# Remodelling a nanobody surface against a Chloroflexota ester cyclase

The target is an ester cyclase from Chloroflexota; the sequence shown may be one domain of it.

Target sequence: MNAHVARTMQALKAWSAQDLESYRTLYHPDAVLYGFAPQPIDVESAMQFYRAFFAAFPDVHFETLDTVAEGDRIAMRYRVTGTHAGEFQGIPATGRAIDVQGITILHFRNGKVAERWQQLDLMSLLQQLGVVPG

Starting nanobody: QVQLQESGGGLVEAGGSLRLSCLGSGLISSFYSVGWFRQAPGKEREFVASIRLSSGSTNYADSVKGRFTISRDNAKNTVYLQMSSLKPEDTAVYYCAGDRIFLPDVWGQGTQVTVSS

A model of the two together, with the target as the first chain:
């Protein structure tokens, strides 16, 4: 198994256990993350987001669907499901289910992620949460 | 729906000071960044200042550096814009906006600041 794949799978086990202190060690502290917002975000903002996400979707389930690795780069296709059971970034709990997929690309530098690009099915997420008309 | 509310606007003489407030329920937990923007009549909306809520890091437009200070009070879910050495060209409607991850930005309704000469 590619060492970066093994490291990523270890980090995803931590994420699935909602252990963000372990999960964040996948990243360089100054890593740049694209696809979370119109502008790139930092690791601290991503971890704050995940804390809010876990609080709002306590039953979250993450599934790796496909993984491709070459050199210092990993692409991973994933699925996230859960129930909107708590307040999330200003949206009161709706009881709605989410079921969304995405792809993320990780670029490693010296054993840690330096850059991440993700494309989540954002339109589905917004429609499932009732933020935009479905 | 989450809402942001600005306050503290008004009429002030040139050289004076005002403090704007941006209040939102759960502001600190809802947004990764909060910013102030302004729009003068007949002009496009322009960036004034922003603060990243995880770190407190700030950024300012060149036109306000040294005169305006953005800050936050986590306990009160409030972001402030302290404006000093005000000029007539600072006259505008001031908006606060919160940036969210995977969700649209949230904008307040605006507060009028008028600086008389």
């Amino acid at each position: 198994m590619n060492a970066h794949v093994a490291r990523t799978m270890q980090a995803l086990k931590a994420w699935s256990a909602q252990d963000l202190e372990s999960y964040r060690t996948l990243y360089h502290p100054d890593a740049v993350l694209y696809g979370f917002a119109p502008q790139p975000i930092d690791v601290e903002s991503a971890m704050q987001f995940y804390r809010a996400f876990f609080a709002a979707f306590p039953d979250v389930h993450f599934e790796t669907l496909d993984t491709v690795a070459e050199g210092d780069r990993i692409a991973m296709r994933y699925r996230v499901t859960g129930t909107h059971a708590g307040e999330f970034q200003g949206i009161p709990a709706t009881g709605r289910a989410i079921d969304v997929q995405g792809i993320t690309i990780l670029h490693f530098r010296n054993g840690k992620v330096a850059e991440r690009w993700q494309q989540l099915d954002l339109m589905s997420l917004l429609q499932q949460l009732g933020v935009v008309p479905g | 729906q989450v809402q942001l509310q600005e306050s503290g606007g008004g009429l002030v003489e040139a050289g004076g000071s005002l403090r704007l407030s941006c209040l939102g329920s759960g502001l600190i937990s809802s947004f990764y960044s909060v910013g102030w923007f302004r729009q003068a009549p007949g002009k496009e909306r322009e960036f004034v200042a922003s603060i990243r809520l995880s770190s407190g890091s700030t950024n300012y437009a060149d036109s306000v550096k040294g005169r305006f200070t953005i800050s936050r009070d986590n306990a009160k879910n409030t972001v402030y814009l302290q404006m000093s050495s005000l000029k007539p060209e600072d006259t505008a409607v001031y908006y606060c906006a919160g940036d969210r991850i995977f969700l649209p930005d949230v904008w307040g309704q605006g507060t009028q600041v008028t600086v008389s000469s």

The structures and binding effects described here all come from computation; none has been measured.

## The CDR3 arginine and the Gln89 loop

The first mutant carries R100E, in CDR3 of the binder. This replacement is predicted to render the binder far less potent at binding the target, so the starting design remains the current lead. In that design, the side chain of Arg100 hydrogen-bonds to the backbone of the target's Gln89 and also lies against that residue. With glutamate, the model no longer settles on a trustworthy arrangement, so there are no new contacts to read. The likely problem is that a shorter side chain of opposite charge cannot take over the arginine's role.

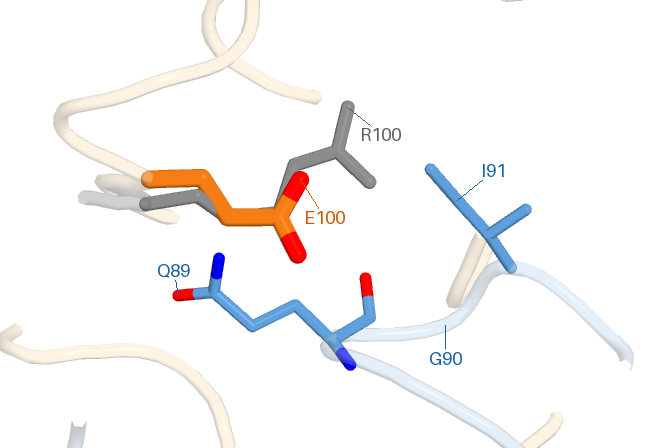
R100E laid onto the earlier design's pose, with the old side chain in gray, the new one in orange and the target's Gln89, Gly90 and Ile91 in blue. Only one of the repeated predictions is pictured each time, with dashes for its possible hydrogen bonds; the text follows the consensus of the predictions, so the two can differ.

## The CDR1 aromatic at position 32

The next mutant is Y32F, in CDR1. The predicted effect of this replacement is neutral for binding, and the lead stays as it is. Tyr32 rests on the target's Ala37 and Ile41, and Phe32 does the same. Elsewhere, binder Val2 loses a backbone-to-backbone hydrogen bond with Gly90, and binder Leu103 loses its contact with Phe88, without a visible penalty. The inference is that the ring matters here more than the tyrosine hydroxyl.

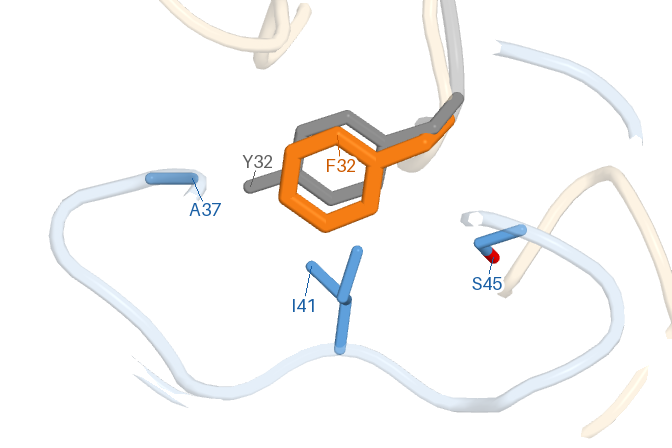
Y32F beside the target's Ala37, Ile41 and Ser45.

Y32Q puts an uncharged polar chain at the same position. Under this variant, interaction with the target is predicted to be disfavoured, and the lead is kept. Gln32 gives up the contacts with Ala37 and Ile41 and gains a hydrogen bond to the target's Ser45. Binder Arg52 also loses its packing against Asp42, and Leu103 again loses Phe88. One polar bond probably does not repay the loss of an aromatic surface beside Ala37 and Ile41.

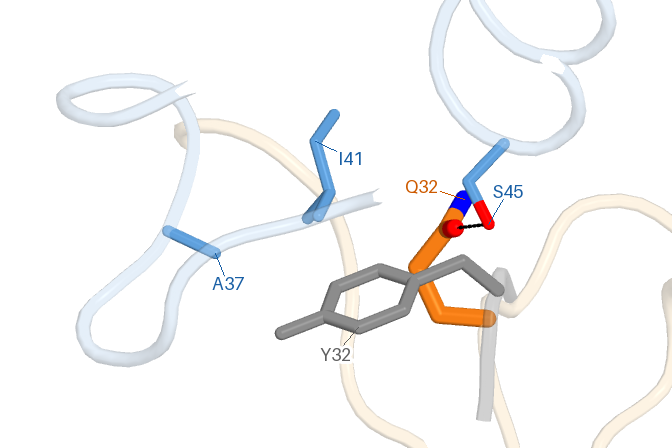
Y32Q beside the target's Ala37, Ile41 and Ser45.

Y32S cuts the side chain down further. By the model's reckoning, this mutant is a weaker binder than the current lead, which therefore stands. Ser32 has no lasting contact with the target, so what Tyr32 supplied at Ala37 and Ile41 is simply gone. The Val2 bond to Gly90 disappears too, but it was also missing in the phenylalanine mutant, which held its ground. Serine is probably too small to cover this patch.

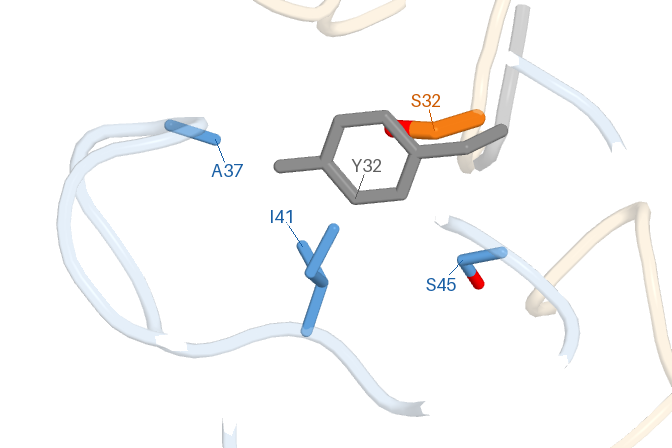
Y32S beside the target's Ala37, Ile41 and Ser45.

## The CDR3 phenylalanine and the CDR2 arginine

The next replacement is F102M, back in CDR3. Its predicted outcome for engagement of the target is a large loss, and the lead does not change. Phe102 pairs backbone to backbone with the target's Phe36, while its side chain reaches Phe36, Phe49, Gln118, Leu120, Leu122 and Leu125. No other binder residue touches so much of the target. With methionine the model finds no reliable placement. Methionine is hydrophobic too, so the shortfall may lie in losing the flat, rigid ring.

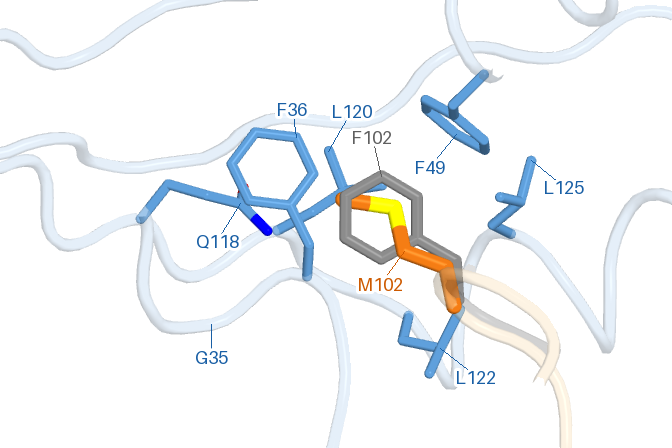
F102M among the target's Gly35, Phe36, Phe49, Gln118, Leu120, Leu122 and Leu125.

In CDR2, R52F exchanges a charged side chain for an aromatic one. This replacement is predicted to render the binder more potent at binding the target, and the mutant becomes the current lead. Arg52 forms a salt bridge with the target's Asp42; Phe52 gives that up but lies against both Ile41 and Asp42. Around it, Tyr32 gains contact with Ser45, binder Ser55 gains a hydrogen bond to Asp42, and Leu103 reaches Val131, while Val2 loses its bond to Gly90 and Leu103 loses Phe88. Hydrophobic contact with Ile41 seems to be worth more here than the charge pair.

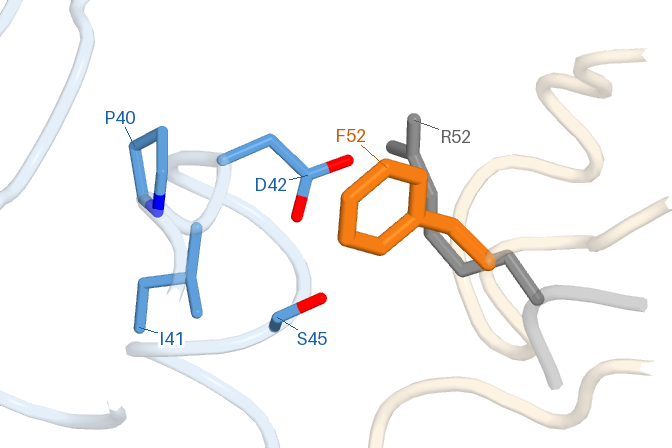
R52F beside the target's Pro40, Ile41, Asp42 and Ser45.

## The flank of CDR1

L27K is made on the Phe52 lead, at the start of CDR1. The predicted effect of this replacement is strongly unfavorable for binding, and the lead is retained. Neither Leu27 nor Lys27 has a steady contact with the target, and nothing else at the interface is seen to shift. The contacts therefore do not explain the result. A disturbance within the binder's own loop is possible, but nothing here demonstrates it.

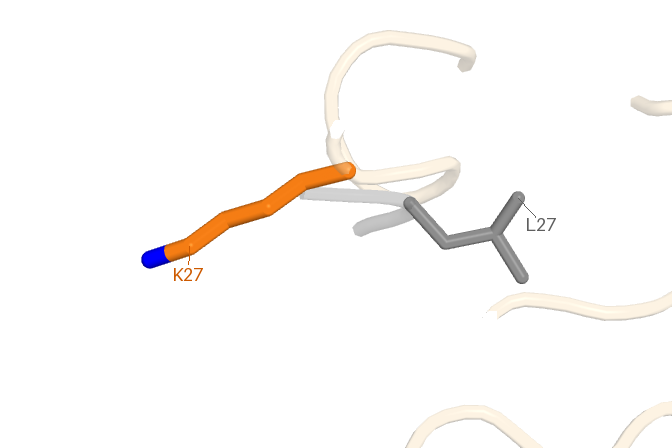
L27K, with no target residue close enough to be drawn.

S30E lies three residues further along. Under this variant, interaction with the target is predicted to be disfavoured, and the lead holds. Ser30 sits against the target's Gln89, and Glu30 still does, but Arg100 no longer packs against that same glutamine. The new negative charge gains no partner on the target, which may be why it costs more than it brings.

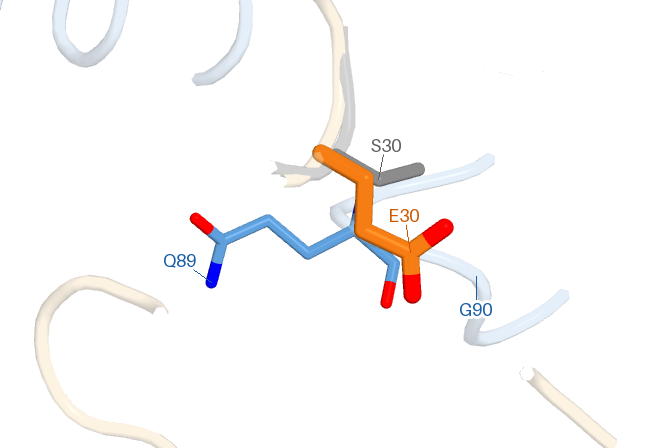
S30E beside the target's Gln89 and Gly90.

## Where CDR1 and CDR3 meet the target

The next mutant combines I28R in CDR1 with I101Q and L103Q in CDR3. By the model's reckoning, it is a far weaker binder than the current lead, which is kept. Ile28 makes only marginal contact with the target's Gln48. Ile101 packs against Phe36, Ile41 and Phe49 and hydrogen-bonds through its backbone to Gln89, while Leu103 covers Gln89, Ile91 and Val131. The mutant has no dependable pose. Placing polar glutamines against these largely hydrophobic residues is a plausible cause, but the three replacements cannot be judged separately.

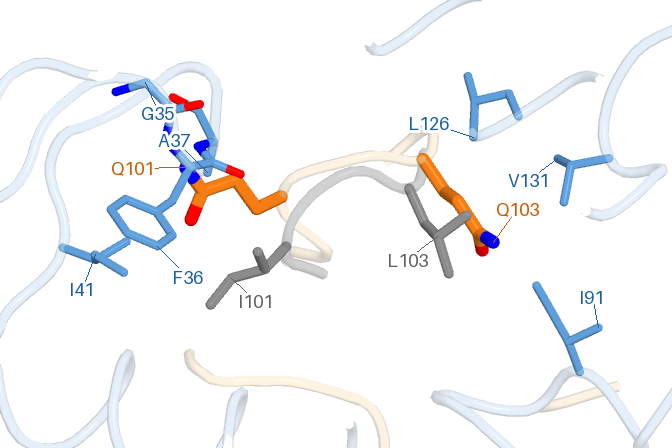
I101Q and L103Q laid onto the earlier design's pose, near the target's Gly35, Phe36, Ala37, Ile41, Ile91, Leu126 and Val131.

D99E lengthens an acidic side chain at the start of CDR3. Its predicted outcome for engagement of the target is an improvement, and Glu99 joins Phe52 in the new lead. Asp99 makes no steady contact with the target; Glu99 forms a hydrogen bond to Gln39. Ile28 also comes to pack against Gln48. The charge is unchanged, so the benefit probably comes from the extra length, which lets the side chain reach Gln39.

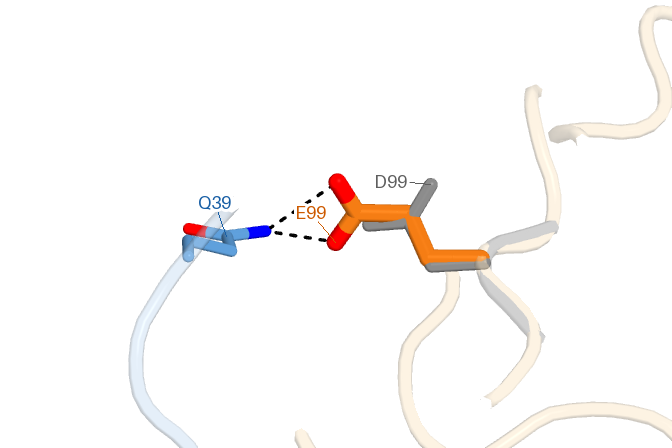
D99E beside the target's Gln39.

## The CDR1 flank beside the new lead

L27K is now tried on the lead that carries Glu99. The replacement is again predicted to render the binder far less potent at binding the target, and the lead is unchanged. Position 27 still has no steady contact of its own. This time Ser29 gains a backbone hydrogen bond to Gln48, while Ile28 loses its packing there and Glu99 loses its bond to Gln39. Those losses may contribute, but the same replacement does as badly on the earlier lead without them, so the cause remains open.

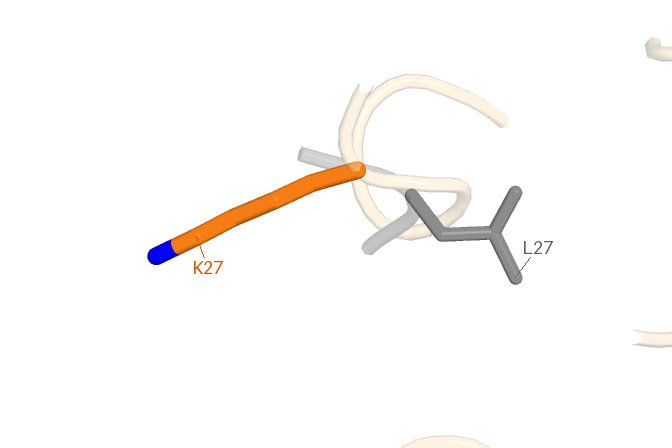
L27K in the newer lead, with no target residue close enough to be drawn.

S30E also returns on this lead. Its predicted effect is unfavorable for binding, and Ser30 stays. Glu30 keeps its contact with Gln89 but now sits close to the target's Glu87, which has the same charge. The side chain of Arg100 loses its hydrogen bond to the Gln89 backbone, and the contacts from Ile28 to Gln48 and from Glu99 to Gln39 go as well. Repulsion between the two glutamates is a reasonable explanation.

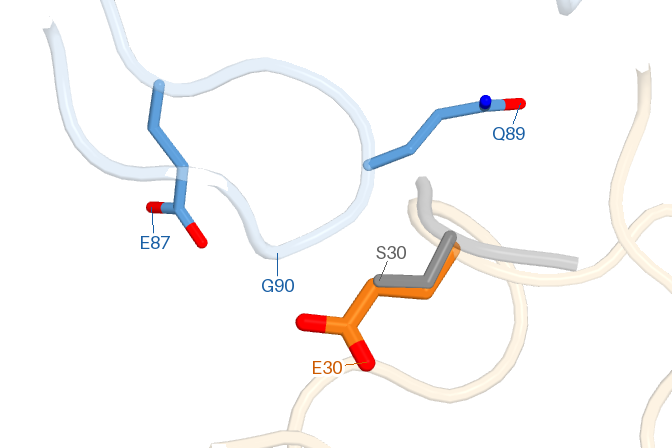
S30E beside the target's Glu87, Gln89 and Gly90.

## CDR2 serines and the CDR3 tip

The next mutant joins S54R and S55N in CDR2 to I101N in CDR3. Under this variant, interaction with the target is predicted to be strongly disfavoured, so the lead stays. Ser54 packs against the target's Glu44; Ser55 does too and also hydrogen-bonds to Asp42. Ile101 holds its place among Phe36, Ile41 and Phe49. No confident arrangement emerges for the mutant. Polar asparagine suits that hydrophobic setting poorly, but how much each replacement contributes is unknown.

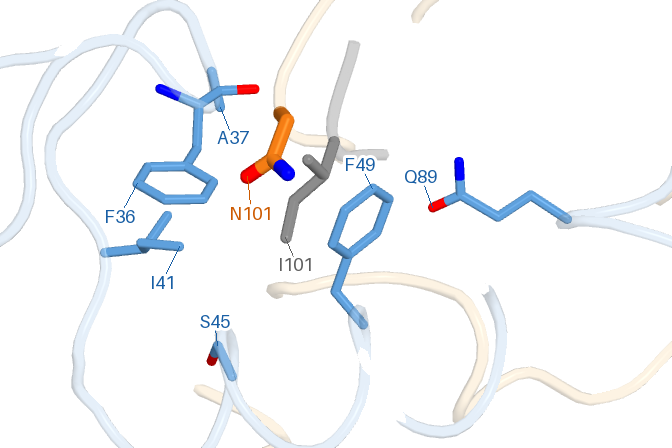
I101N laid onto the earlier design's pose, near the target's Phe36, Ala37, Ile41, Ser45, Phe49 and Gln89.

I101M, F102V and L103W change three neighbours at once. By the model's reckoning, this mutant is a far weaker binder than the current lead, which is retained. Met101 keeps Phe36 and Phe49 and adds Ser45, but loses Ile41 and the backbone bond to Gln89. Val102 loses its backbone pairing with Phe36 and all of Phe102's former packing, touching Gln89 and Leu126 instead. Trp103 keeps Ile91 and gains a side-chain hydrogen bond to the Gln89 backbone. Contacts from Ile28, Ser30 and Glu99 are lost as well. Valine is probably too small to fill the space of phenylalanine, though the blame cannot be assigned to it alone.

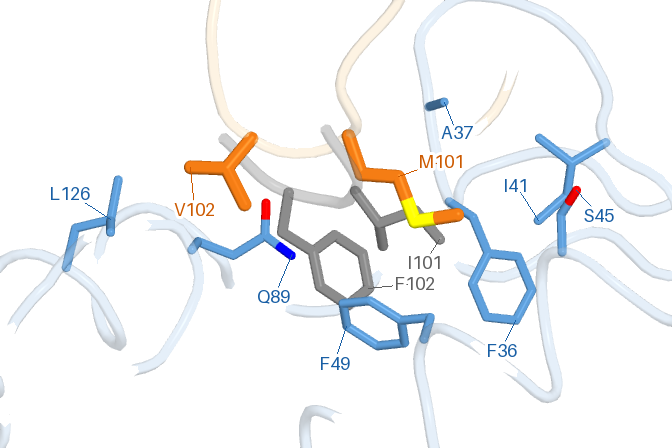
I101M and F102V among the target's Phe36, Ala37, Ile41, Ser45, Phe49, Gln89 and Leu126.

I101L tests the tip position alone. Its predicted outcome for engagement of the target is a large loss, and the lead keeps Ile101. Leu101 reproduces every contact of the isoleucine, including the backbone bond to Gln89. The changes are elsewhere: Ile28 loses Gln48, Glu99 loses its bond to Gln39, and Phe102 no longer touches Leu125. The two side chains are equal in size and differ in branching, so shape may matter, but the contacts explain this only in part.

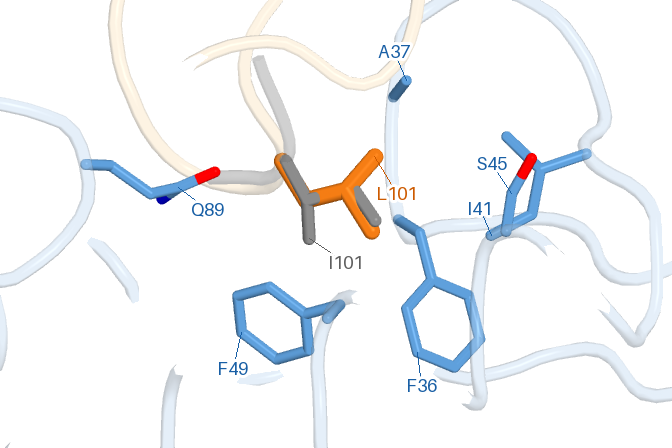
I101L among the target's Phe36, Ala37, Ile41, Ser45, Phe49 and Gln89.

L103Y changes the other side of the CDR3 tip. The replacement is predicted to render the binder far less potent at binding the target, and the lead remains. Leu103 packs against Gln89 and Ile91; Tyr103 leaves both and rests on Leu126. Ile28 loses Gln48, and Phe102 loses Leu125. The larger, more polar side chain probably does not fit where leucine did.

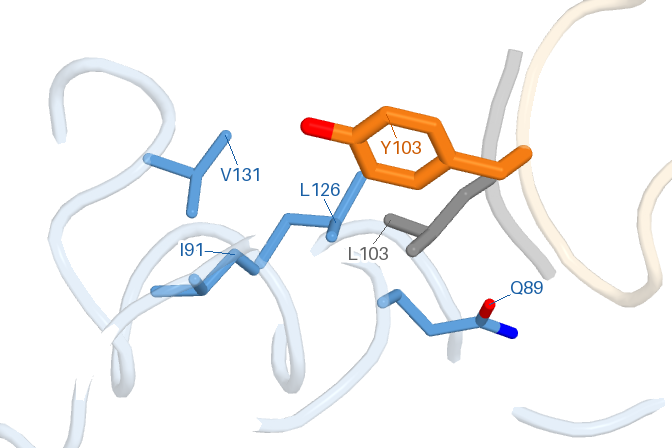
L103Y beside the target's Gln89, Ile91, Leu126 and Val131.

## CDR1 as a unit, and the CDR3 tip again

The next mutant brings together I28L, S30M and Y32F, all in CDR1. The predicted effect of the set is favorable for binding, and all three replacements enter the new lead. Leu28 keeps its packing against Gln48 and adds a backbone hydrogen bond to it. Met30 covers Gly90 as well as Gln89. Phe32 keeps Ala37, Ile41 and Ser45 and adds Gln39, which Phe52 now touches too. Phe102 loses Leu125. A broader hydrophobic surface probably helps, but the gain belongs to the set: Y32F was neutral alone on the starting design, and the other two are not tested singly.

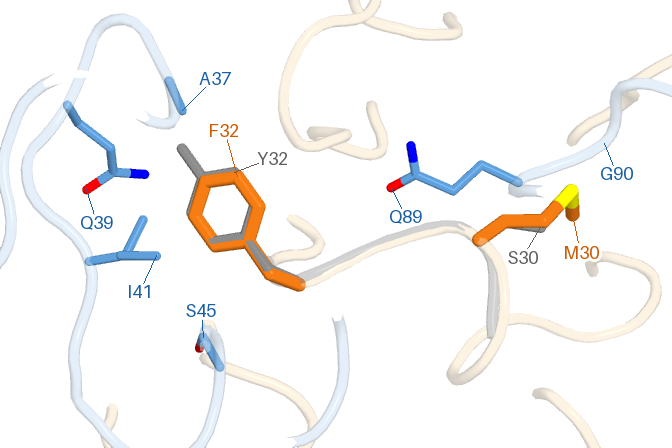
S30M and Y32F beside the target's Ala37, Gln39, Ile41, Ser45, Gln89 and Gly90.

I101V trims the CDR3 tip by one carbon. Under this variant, interaction with the target is predicted to be essentially unaffected, and the lead keeps isoleucine. Val101 retains the packing against Phe36 and Phe49 and the backbone bond to Gln89. Valine, like isoleucine, is branched next to the backbone, which may be why it is tolerated.

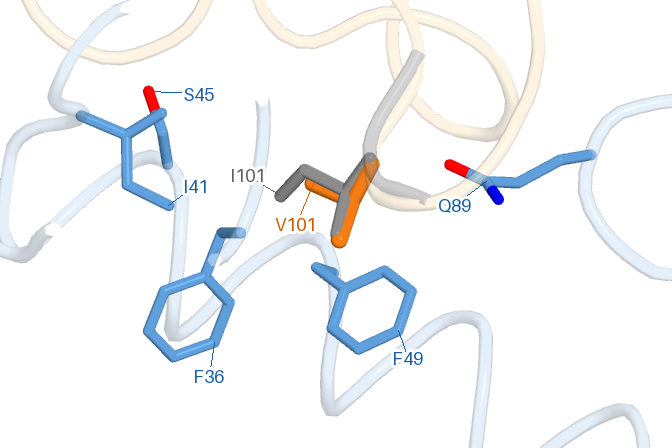
I101V among the target's Phe36, Ile41, Ser45, Phe49 and Gln89.

The best design overall is therefore the lead carrying I28L, S30M, Y32F, R52F and D99E. It is predicted to bind far better than the starting nanobody, with a confidently modelled interface.

Final design: QVQLQESGGGLVEAGGSLRLSCLGSGLLSMFFSVGWFRQAPGKEREFVASIFLSSGSTNYADSVKGRFTISRDNAKNTVYLQMSSLKPEDTAVYYCAGERIFLPDVWGQGTQVTVSS

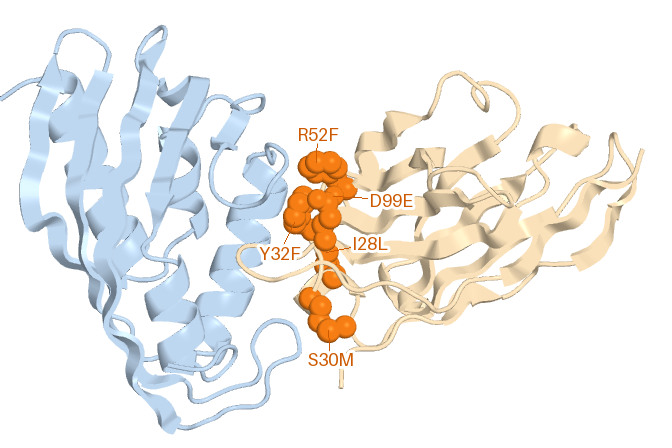
The whole final complex, with the target in pale blue, the binder in pale orange and the side chains that differ from the start as orange spheres.

## What this target wants from a binder

The predictions favor a hydrophobic CDR3 tip. Phenylalanine at 102 is the centrepiece, set among Phe36, Phe49, Gln118, Leu120 and Leu122 of the target; methionine alone fails there, and valine fails in company. Position 101 favors a side chain branched next to the backbone, isoleucine or valine, over leucine. Position 103 favors leucine over tyrosine, and the mutants that place glutamine or tryptophan there also fare badly, though always alongside other changes.

Around that core, an aromatic ring at 32 suits Ala37 and Ile41, where glutamine and serine fall short. Phenylalanine at 52 extends the same surface and is favored over a salt bridge to Asp42. Polar groups pay where they have a definite partner: arginine at 100 for the Gln89 backbone, and glutamate at 99, long enough to reach Gln39.

At position 30, glutamate is best avoided, with Glu87 nearby; methionine is acceptable as part of the CDR1 set, its own share unknown. Lysine at 27 is also disfavored, although no contact explains why. The wider caution is that a residue that never touches the target can still matter, and that keeping the same contacts, as leucine does at 101, does not guarantee the same predicted binding.